Our target is a histidine phosphatase family protein from Alteromonadaceae: MLKTLLTLLLLSLTQPLWAAEYNLYLLRHAEKQDDGSKDPSLTDDGRQQGLRLARLLQHGDIQRIYSTDYRRTRETVAALSELTGIDVQVYDPSDLNTFARALQQRGENAVIVGHSNTTPQLIGILGGEAKAMSESDYGDLYQLQIHQSNVITVHLSL

Our starting design is a 65-residue minibinder: QRRTIDIKLDGLKVKVTINDKEYEFEAKSDEKALDLIKAILSAKLKEELKLLLELIPDDVKVYIR

Structure prediction before any mutation:
Amino acid sequence: MLKTLLTLLLLSLTQPLWAAEYNLYLLRHAEKQDDGSKDPSLTDDGRQQGLRLARLLQHGDIQRIYSTDYRRTRETVAALSELTGIDVQVYDPSDLNTFARALQQRGENAVIVGHSNTTPQLIGILGGEAKAMSESDYGDLYQLQIHQSNVITVHLSL
Amino acid sequence: QRRTIDIKLDGLKVKVTINDKEYEFEAKSDEKALDLIKAILSAKLKEELKLLLELIPDDVKVYIR
């Protein structure tokens, strides 16, 4: 009796805590205009890439949408934000370790749009595997499927 | 060891690589190709798809209806 109760208690303490199975979706911004602007908008093709992202993820139980503070990144997720009703939150790409910790502490399904240099770095910090992004590679989406300390990387090339 | 799934959409062909093993699916439409991709992204299909793909010979095409 007492031995059985102690065993059940110890097993309950070793049960996985209610760990959120959550997904992080990471991408660089869609195709931007090459118009000499310091903060260019998307091309028409870039807007279509954003619409495709929205169609792909609108039923993915997204809870947060994060963007750096540029037109090209904000516009990449604009259709998704509109379809889901989730406001875009700005993050600082200069301190990716702090941002990654915040993402992991929330444990929420989130979309994070960034840049060709910072997005692969953030994926690596989160425990995923990212390929090097060339300046011409648009449409790649990374999904990190996170369960406790385990991370599976899904790399989608469209 | 390797914890990656690679998905490439080429027209109506969806190529899925799991642990260095490649599977090819040919969808009847763009919407069906996206439906497969969404299923993989939801993780619901990951364990079931992995089991089913172990049973399919490497050179067999699977059509998504």
């Amino acid at each position: 009796m007492l031995k059985t109760l102690l065993t059940l208690l110890l097993l309950s303490l070793t049960q996985p805590l209610w760990a959120a199975e959550y997904n992080l979706y990471l991408l660089r911004h869609a195709e931007k205009q090459d118009d000499g602007s310091k903060d260019p908008s998307l091309t028409d093709d870039g807007r279509q890439q954003g619409l495709r992202l929205a169609r792909l993820l609108q039923h993915g139980d997204i809870q947060r949408i994060y963007s750096t503070d540029y037109r090209r990144t904000r516009e990449t997720v604009a259709a998704l934000s509109e379809l889901t009703g989730i406001d875009v939150q700005v993050y600082d790409p200069s301190d990716l370790n702090t941002f990654a910790r915040a993402l992991q502490q929330r444990g929420e399904n989130a979309v994070i749009v960034g840049h060709s240099n910072t997005t692969p770095q953030l994926i690596g910090i989160l425990g995923g595997e990212a390929k090097a992004m060339s300046e011409s590679d648009y449409g790649d989406l990374y999904q990190l499927q996170i369960h406790q300390s385990n991370v599976i990387t899904v790399h989608l090339s469209l | 060891q390797r914890r990656t799934i690679d998905i490439k959409l080429d027209g109506l062909k969806v190529k899925v690589t799991i642990n260095d093993k490649e599977y090819e699916f040919e969808a009847k439409s763009d919407e069906k190709a996206l439906d497969l991709i969404k299923a993989i992204l939801s993780a619901k299909l990951k364990e079931e798809l992995k089991l089913l793909l172990e049973l399919i010979p490497d050179d067999v095409k699977v059509y998504i209806r």

The binder's first strand pairs with a target strand through backbone hydrogen bonds to Thr153, His155 and Ser157, while its first helix rests against target Leu56, Gln143 and Leu156. Every structure and binding verdict here is computed, not measured. Each mutant is compared with the parent sequence, the best design so far.

Is the interaction with the target likely to be reinforced by Asp6Ser and Leu9Asn?

Result: No, likely undermined. Both edits sit in the first strand, where position 6 only grazes target His155 either way. Asn9 keeps the backbone bond to target Ser157 but loses leucine's contact with target Leu158, suggesting that a polar amide suits this greasy neighbor poorly.

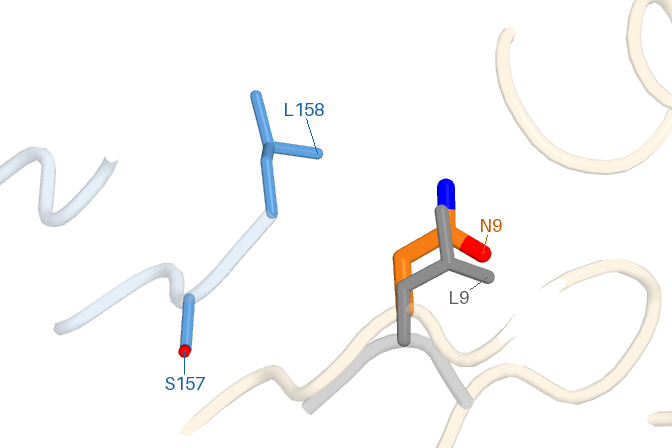
Leu9Asn beside target Ser157 and Leu158, with the old side chain gray, the new one orange and target residues blue. In every panel, a dashed line is a polar contact in that particular model; some don't hold up in repeat predictions, and the text doesn't count them.

Does the Lys8Tyr and Ile37Leu mutant enhance binding?

Result: No, it reduces predicted binding. Strand position 8 still only brushes target Ser157, and helix position 37 still meets target Leu156. The binder shifts, with its Leu34 and Leu41 gaining contacts, so the contacts alone do not explain the loss.

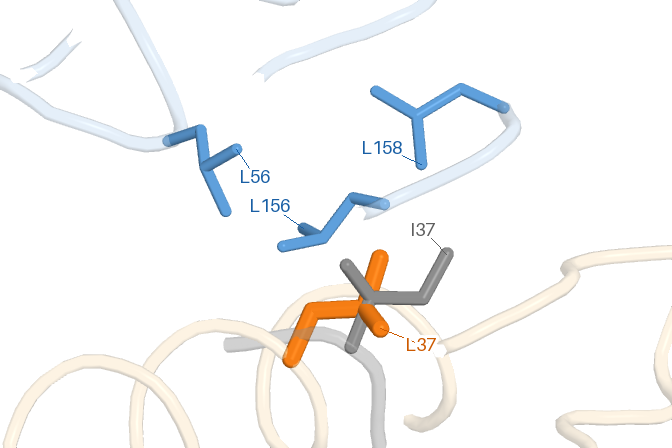
Ile37Leu among target Leu56, Leu156 and Leu158.

With Gln1Ser and Ile5Val, does the binder hold on more tightly or more loosely?

Result: More tightly, by prediction, and both edits enter the parent sequence. Position 1 has no lasting contact either way. Val5, like isoleucine, bonds to the backbone of target Thr153 and His155 and leans on Val154. Elsewhere, binder Leu45 gains a hydrogen bond to target Gln145, and binder Lys46 reaches target His147. The smaller valine may let the binder settle better, though neither edit is tested alone.

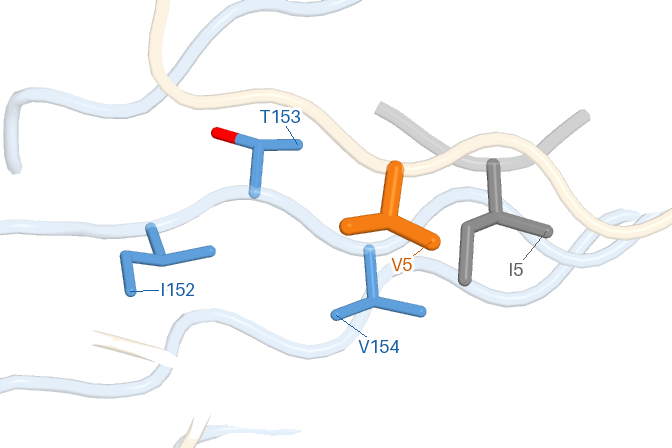
Ile5Val beside target Ile152, Thr153 and Val154.

What's the binding verdict on Thr4Asn with Lys38Trp?

Result: Unfavorable, with weaker predicted binding. Strand position 4 trades packing against target Glu129 for a hydrogen bond. In the helix, Lys38 touches target Leu56, whereas tryptophan also covers Leu57, His59 and Gly60. The binder moves, perhaps to accommodate the bulky ring.

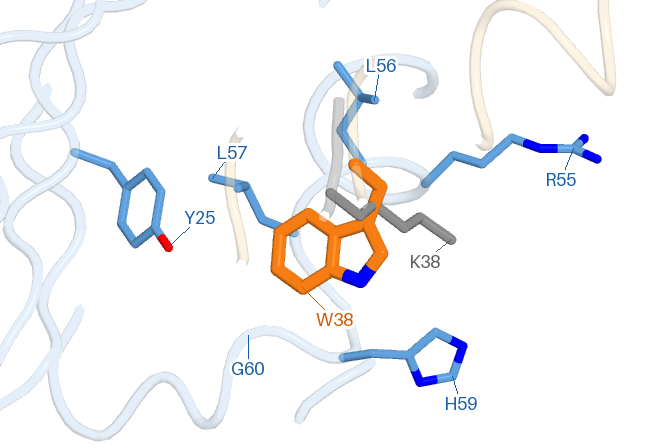
Lys38Trp near target Leu56, Leu57, His59 and Gly60.

Is the Arg3Asn, Ala27Leu and Leu34Asp mutant worse at binding than the parent sequence?

Result: Yes, it is predicted to be far worse. Loop residue Asn3 keeps its backbone bond to target Thr153 and adds contact with Ile152, while loop position 27 stays off the interface. Helix residue Asp34 forms salt bridges with target Arg52 and Arg55. But the binder shifts, and its Ile7, Leu9 and Ile37 lose target Val154, Leu158 and Leu156, respectively. That lost hydrophobic packing plausibly outweighs the gains.

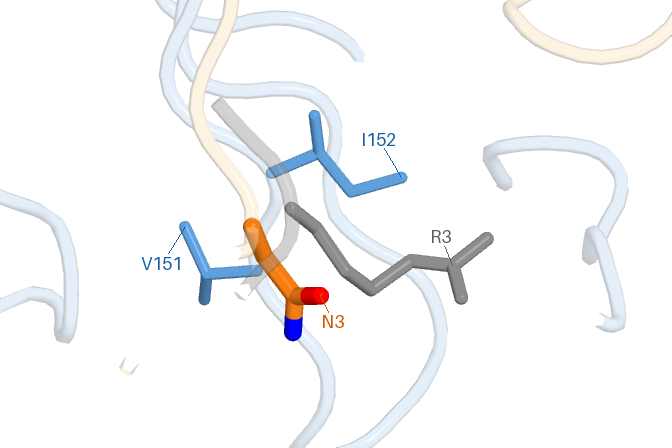
Arg3Asn near target Val151 and Ile152, with the old binder overlaid on the new pose.

Are Asp6Glu and Lys46Leu likely to reinforce the interaction?

Result: No, it is likely left about as is, and the parent sequence stays. Either acid at position 6 pairs with target Lys131. In the second helix, Leu46 exchanges target His147 for Gln145 and Ile152. As the binder moves, it loses a salt bridge to target Glu21 and hydrogen bonds to Gln145, possibly cancelling the new packing.

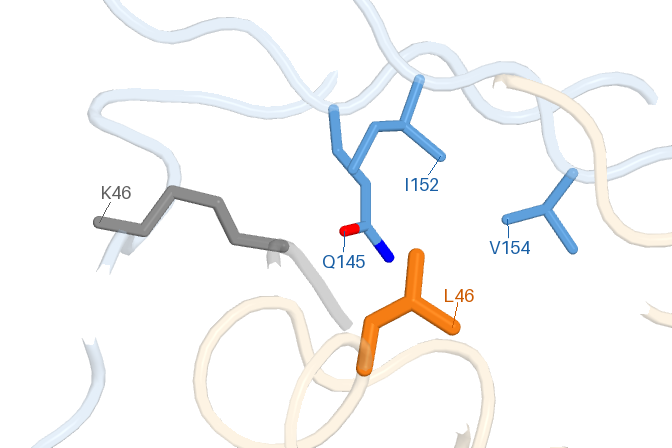
Lys46Leu near target Gln145, Ile152 and Val154, with the old binder overlaid on the new pose.

Does combining Arg3Asn with Leu45Ser enhance binding?

Result: Yes, it enhances modelled binding, and both edits are kept. Asn3 preserves the backbone bond to target Thr153. Loop residue Ser45 gives up leucine's hold on target Gln145 and Ile152. Its neighbor Lys44 swaps a salt bridge with target Glu21 for a backbone bond with Ala20. A small polar residue may allow a better loop arrangement, but the credit cannot be divided.

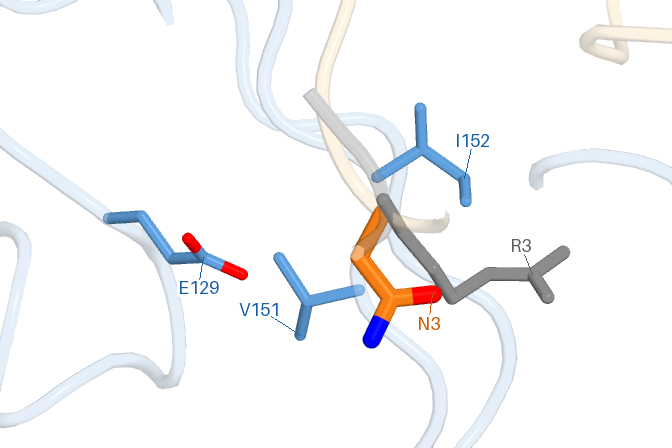
Arg3Asn near target Glu129, Val151 and Ile152.

Would you expect tighter or looser binding from Lys8Tyr with Lys46Leu?

Result: Looser, in the prediction. Tyr8 lies more fully against target Ser157, and Leu46 touches target Ile152 as lysine does. Binder Asp6 gains a hydrogen bond to target His155, but binder Ile37 loses target Leu56, which may matter more. Both mutants carrying Tyr8 fall behind, although neither isolates it.

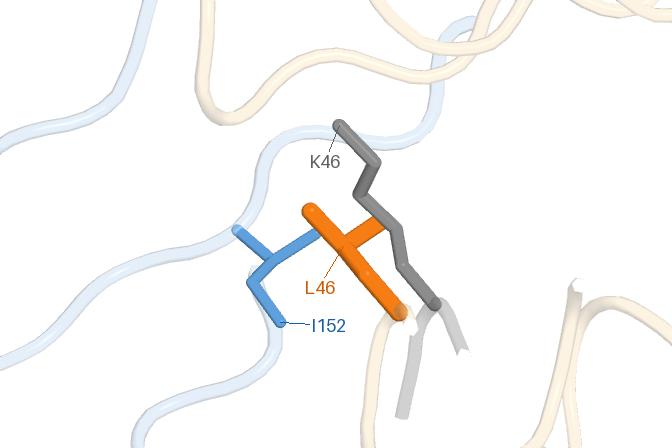
Lys46Leu beside target Ile152.

What's the verdict on Val5Ile with Ile7Phe?

Result: Unfavorable, with far weaker predicted binding. In the parent sequence, these strand residues bond to the target backbone and cover its Val154 and Leu156. The mutant cannot be placed reliably, so its contacts are unknown. Since the starting design accommodates Ile5, suspicion falls on the large ring at position 7.

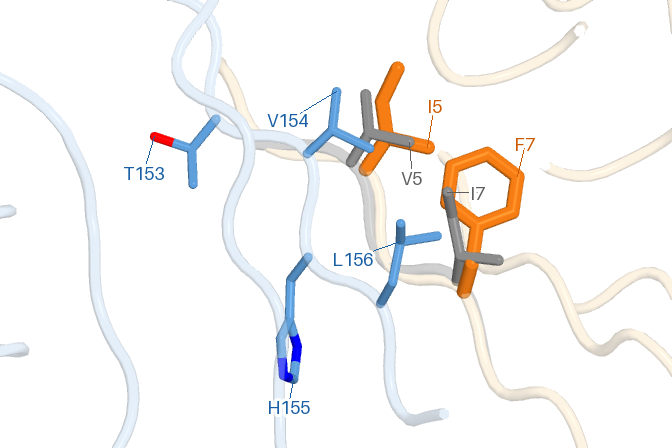
Val5Ile and Ile7Phe with target Thr153, Val154, His155 and Leu156.

Is the Asp30Glu, Leu34Asp and Ala43Gln mutant a worse binder than the parent sequence?

Result: No, it is predicted to be better, and all three edits carry forward. In the first helix, Asp34 turns simple contact with target Arg52 into a salt bridge while still touching Leu56, and Glu30 just reaches target Arg52 and Arg55. Loop position 43 keeps its backbone hydrogen bond to target Gln145. Acids facing arginines offer a plausible explanation. With Asn3 and Asp34 now both accepted, their earlier setback may reflect Ala27Leu or the different background.

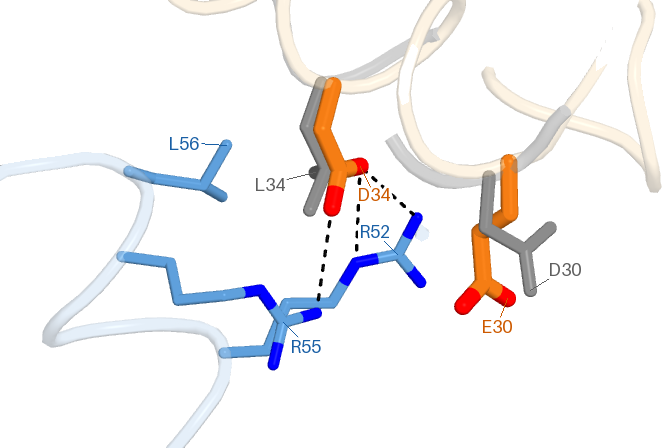
Leu34Asp and Asp30Glu facing target Arg52, Arg55 and Leu56.

Is the interaction likely to be reinforced by Tyr23Phe, Glu26Asp and Ile64Leu?

Result: No, likely undermined. These positions in the third and fourth strands make no stable target contact before or after. Binder Asn3 loses target Ile152, but the contacts do not reveal why. An effect on the binder's own fold is possible.

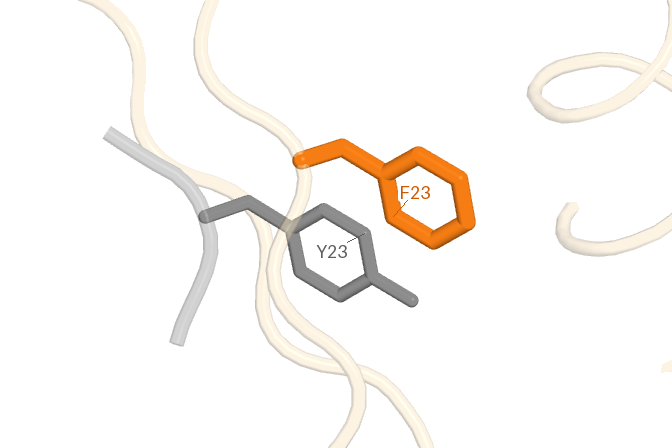
Tyr23Phe, with no target residue near enough to show.

Do Leu9Val and Lys13Thr enhance binding?

Result: No, predicted binding is essentially unaltered, so neither is kept. Val9 retains both the backbone bond to target Ser157 and contact with Leu158, suggesting that a smaller aliphatic group suffices. Position 13, in the second strand, stays off the interface. A new salt bridge from binder Glu30 to target Arg55 brings no evident net gain.

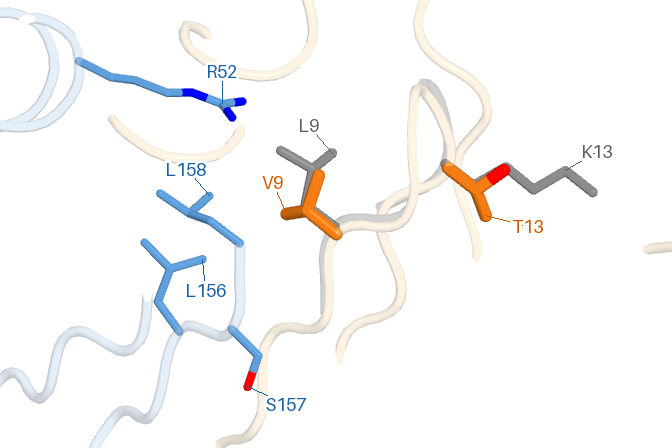
Leu9Val and Lys13Thr with target Arg52, Leu156, Ser157 and Leu158.

Does the Leu9Tyr and Ser45Phe mutant bind more tightly or more loosely?

Result: Far more loosely, as modelled. Tyr9 abandons target Ser157 and Leu158 for Arg52. Phe45 gains a backbone hydrogen bond to target Gln145, but the binder shifts, separating its Asn3 from target Ile152 and its Lys44 from target Ala20. One or both rings may be too bulky for the parent arrangement.

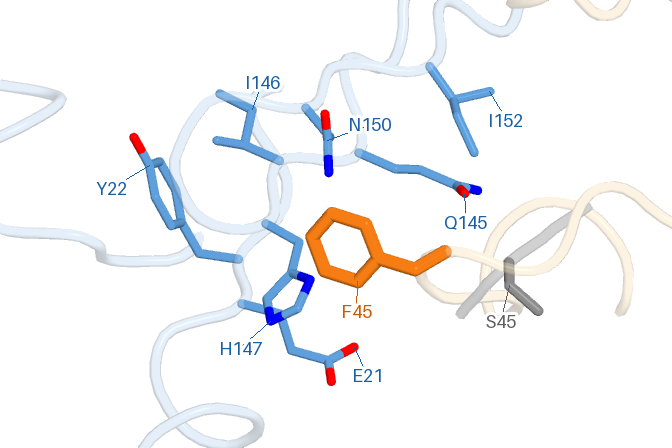
Ser45Phe near target Glu21, Tyr22, Gln145, His147 and Ile152.

What's the binding verdict on Val5Asn with Gln43His?

Result: Unfavorable, with much weaker computed binding. No trustworthy placement emerges, so we cannot follow Val5's strand contacts or the bond from binder position 43 to target Gln145. Asparagine is polar and a poor strand former, making its position beside target Val154 the likelier cause, though histidine may contribute.

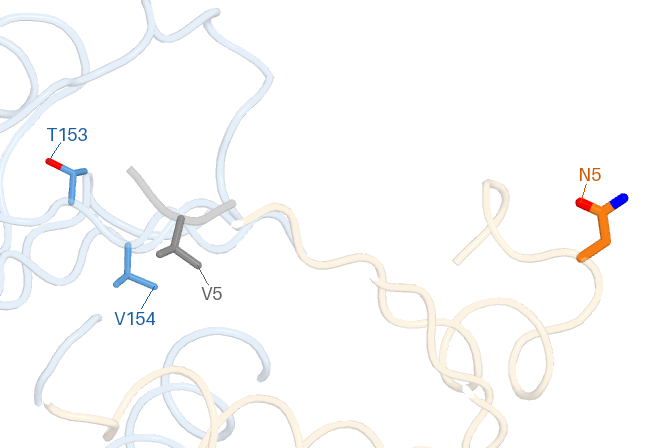
Val5Asn beside target Thr153 and Val154, with the mutant overlaid on the earlier design's pose.

Is the Thr4Tyr and Leu41Thr mutant worse at binding than the parent sequence?

Result: Yes, far worse by prediction. Tyr4 extends beyond target Glu129 to Lys131, Thr153 and His155, and helix residue Thr41 keeps target Gln143 while adding Leu156. Yet the binder moves, and its Asn3, Ile37 and Lys44 lose target Ile152, Leu156 and Ala20, respectively. Local gains seem to come at the expense of overall fit.

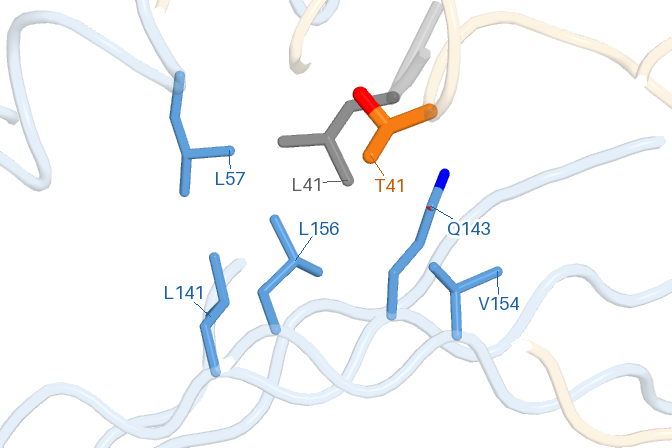
Leu41Thr among target Leu57, Leu141, Gln143, Val154 and Leu156.

Are Leu9Glu and Asp34Tyr likely to reinforce the interaction?

Result: No, it is likely undermined severely. Glu9 keeps the backbone bond to target Ser157 but loses Leu158. Tyr34 lies against target Arg52 and Arg55, giving up the salt bridge and the contact with Leu56, and the binder shifts. Both edits plausibly hurt, one placing charge beside a hydrophobic residue and the other removing it from a basic patch.

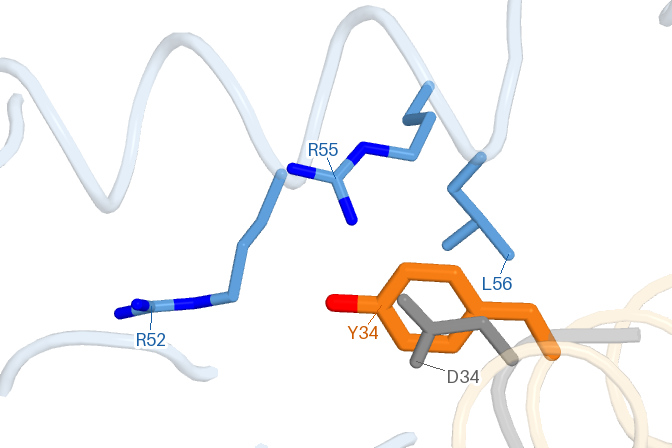
Asp34Tyr beside target Arg52, Arg55 and Leu56.

The best design overall carries Gln1Ser, Arg3Asn, Ile5Val, Asp30Glu, Leu34Asp, Ala43Gln and Leu45Ser. It is predicted to bind far better than the start, with a confidently modelled interface.

Its sequence is: SRNTVDIKLDGLKVKVTINDKEYEFEAKSEEKADDLIKAILSQKSKEELKLLLELIPDDVKVYIR

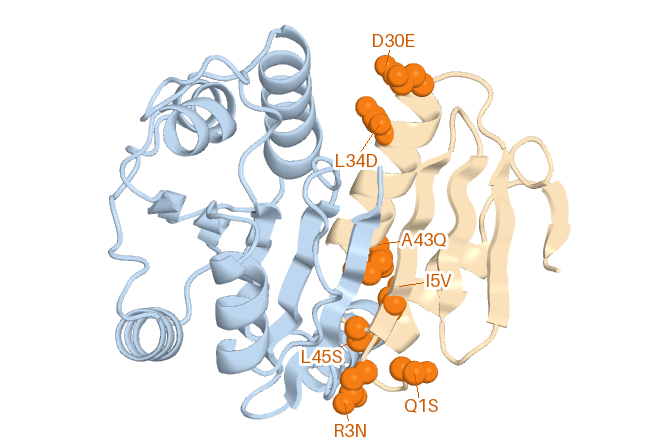
The final complex, with the target pale blue, the binder pale orange and side chains that differ from the start as orange spheres.

So what does this target want? The predictions favor a binder strand whose positions 3, 5, 7 and 9 pair with the backbone of target Thr153, His155 and Ser157. Modest aliphatic side chains suit it: Val5, Ile7 and leucine or valine at 9, covering target Val154, Leu156 and Leu158.

In the first helix, they favor acids at 30 and 34 near target Arg52 and Arg55, Ile37 against target Leu56 and Leu156, Lys38 against target Leu56, and Leu41 at target Gln143. The following loop, with a small serine at 45, uses its backbone to reach target Gln145 and Ala20.

They disfavor mutants with polar residues at binder positions 5 or 9, or with new aromatic rings along the interface, even where those rings add contacts. Because every mutant combines edits, these preferences for individual positions remain inferences.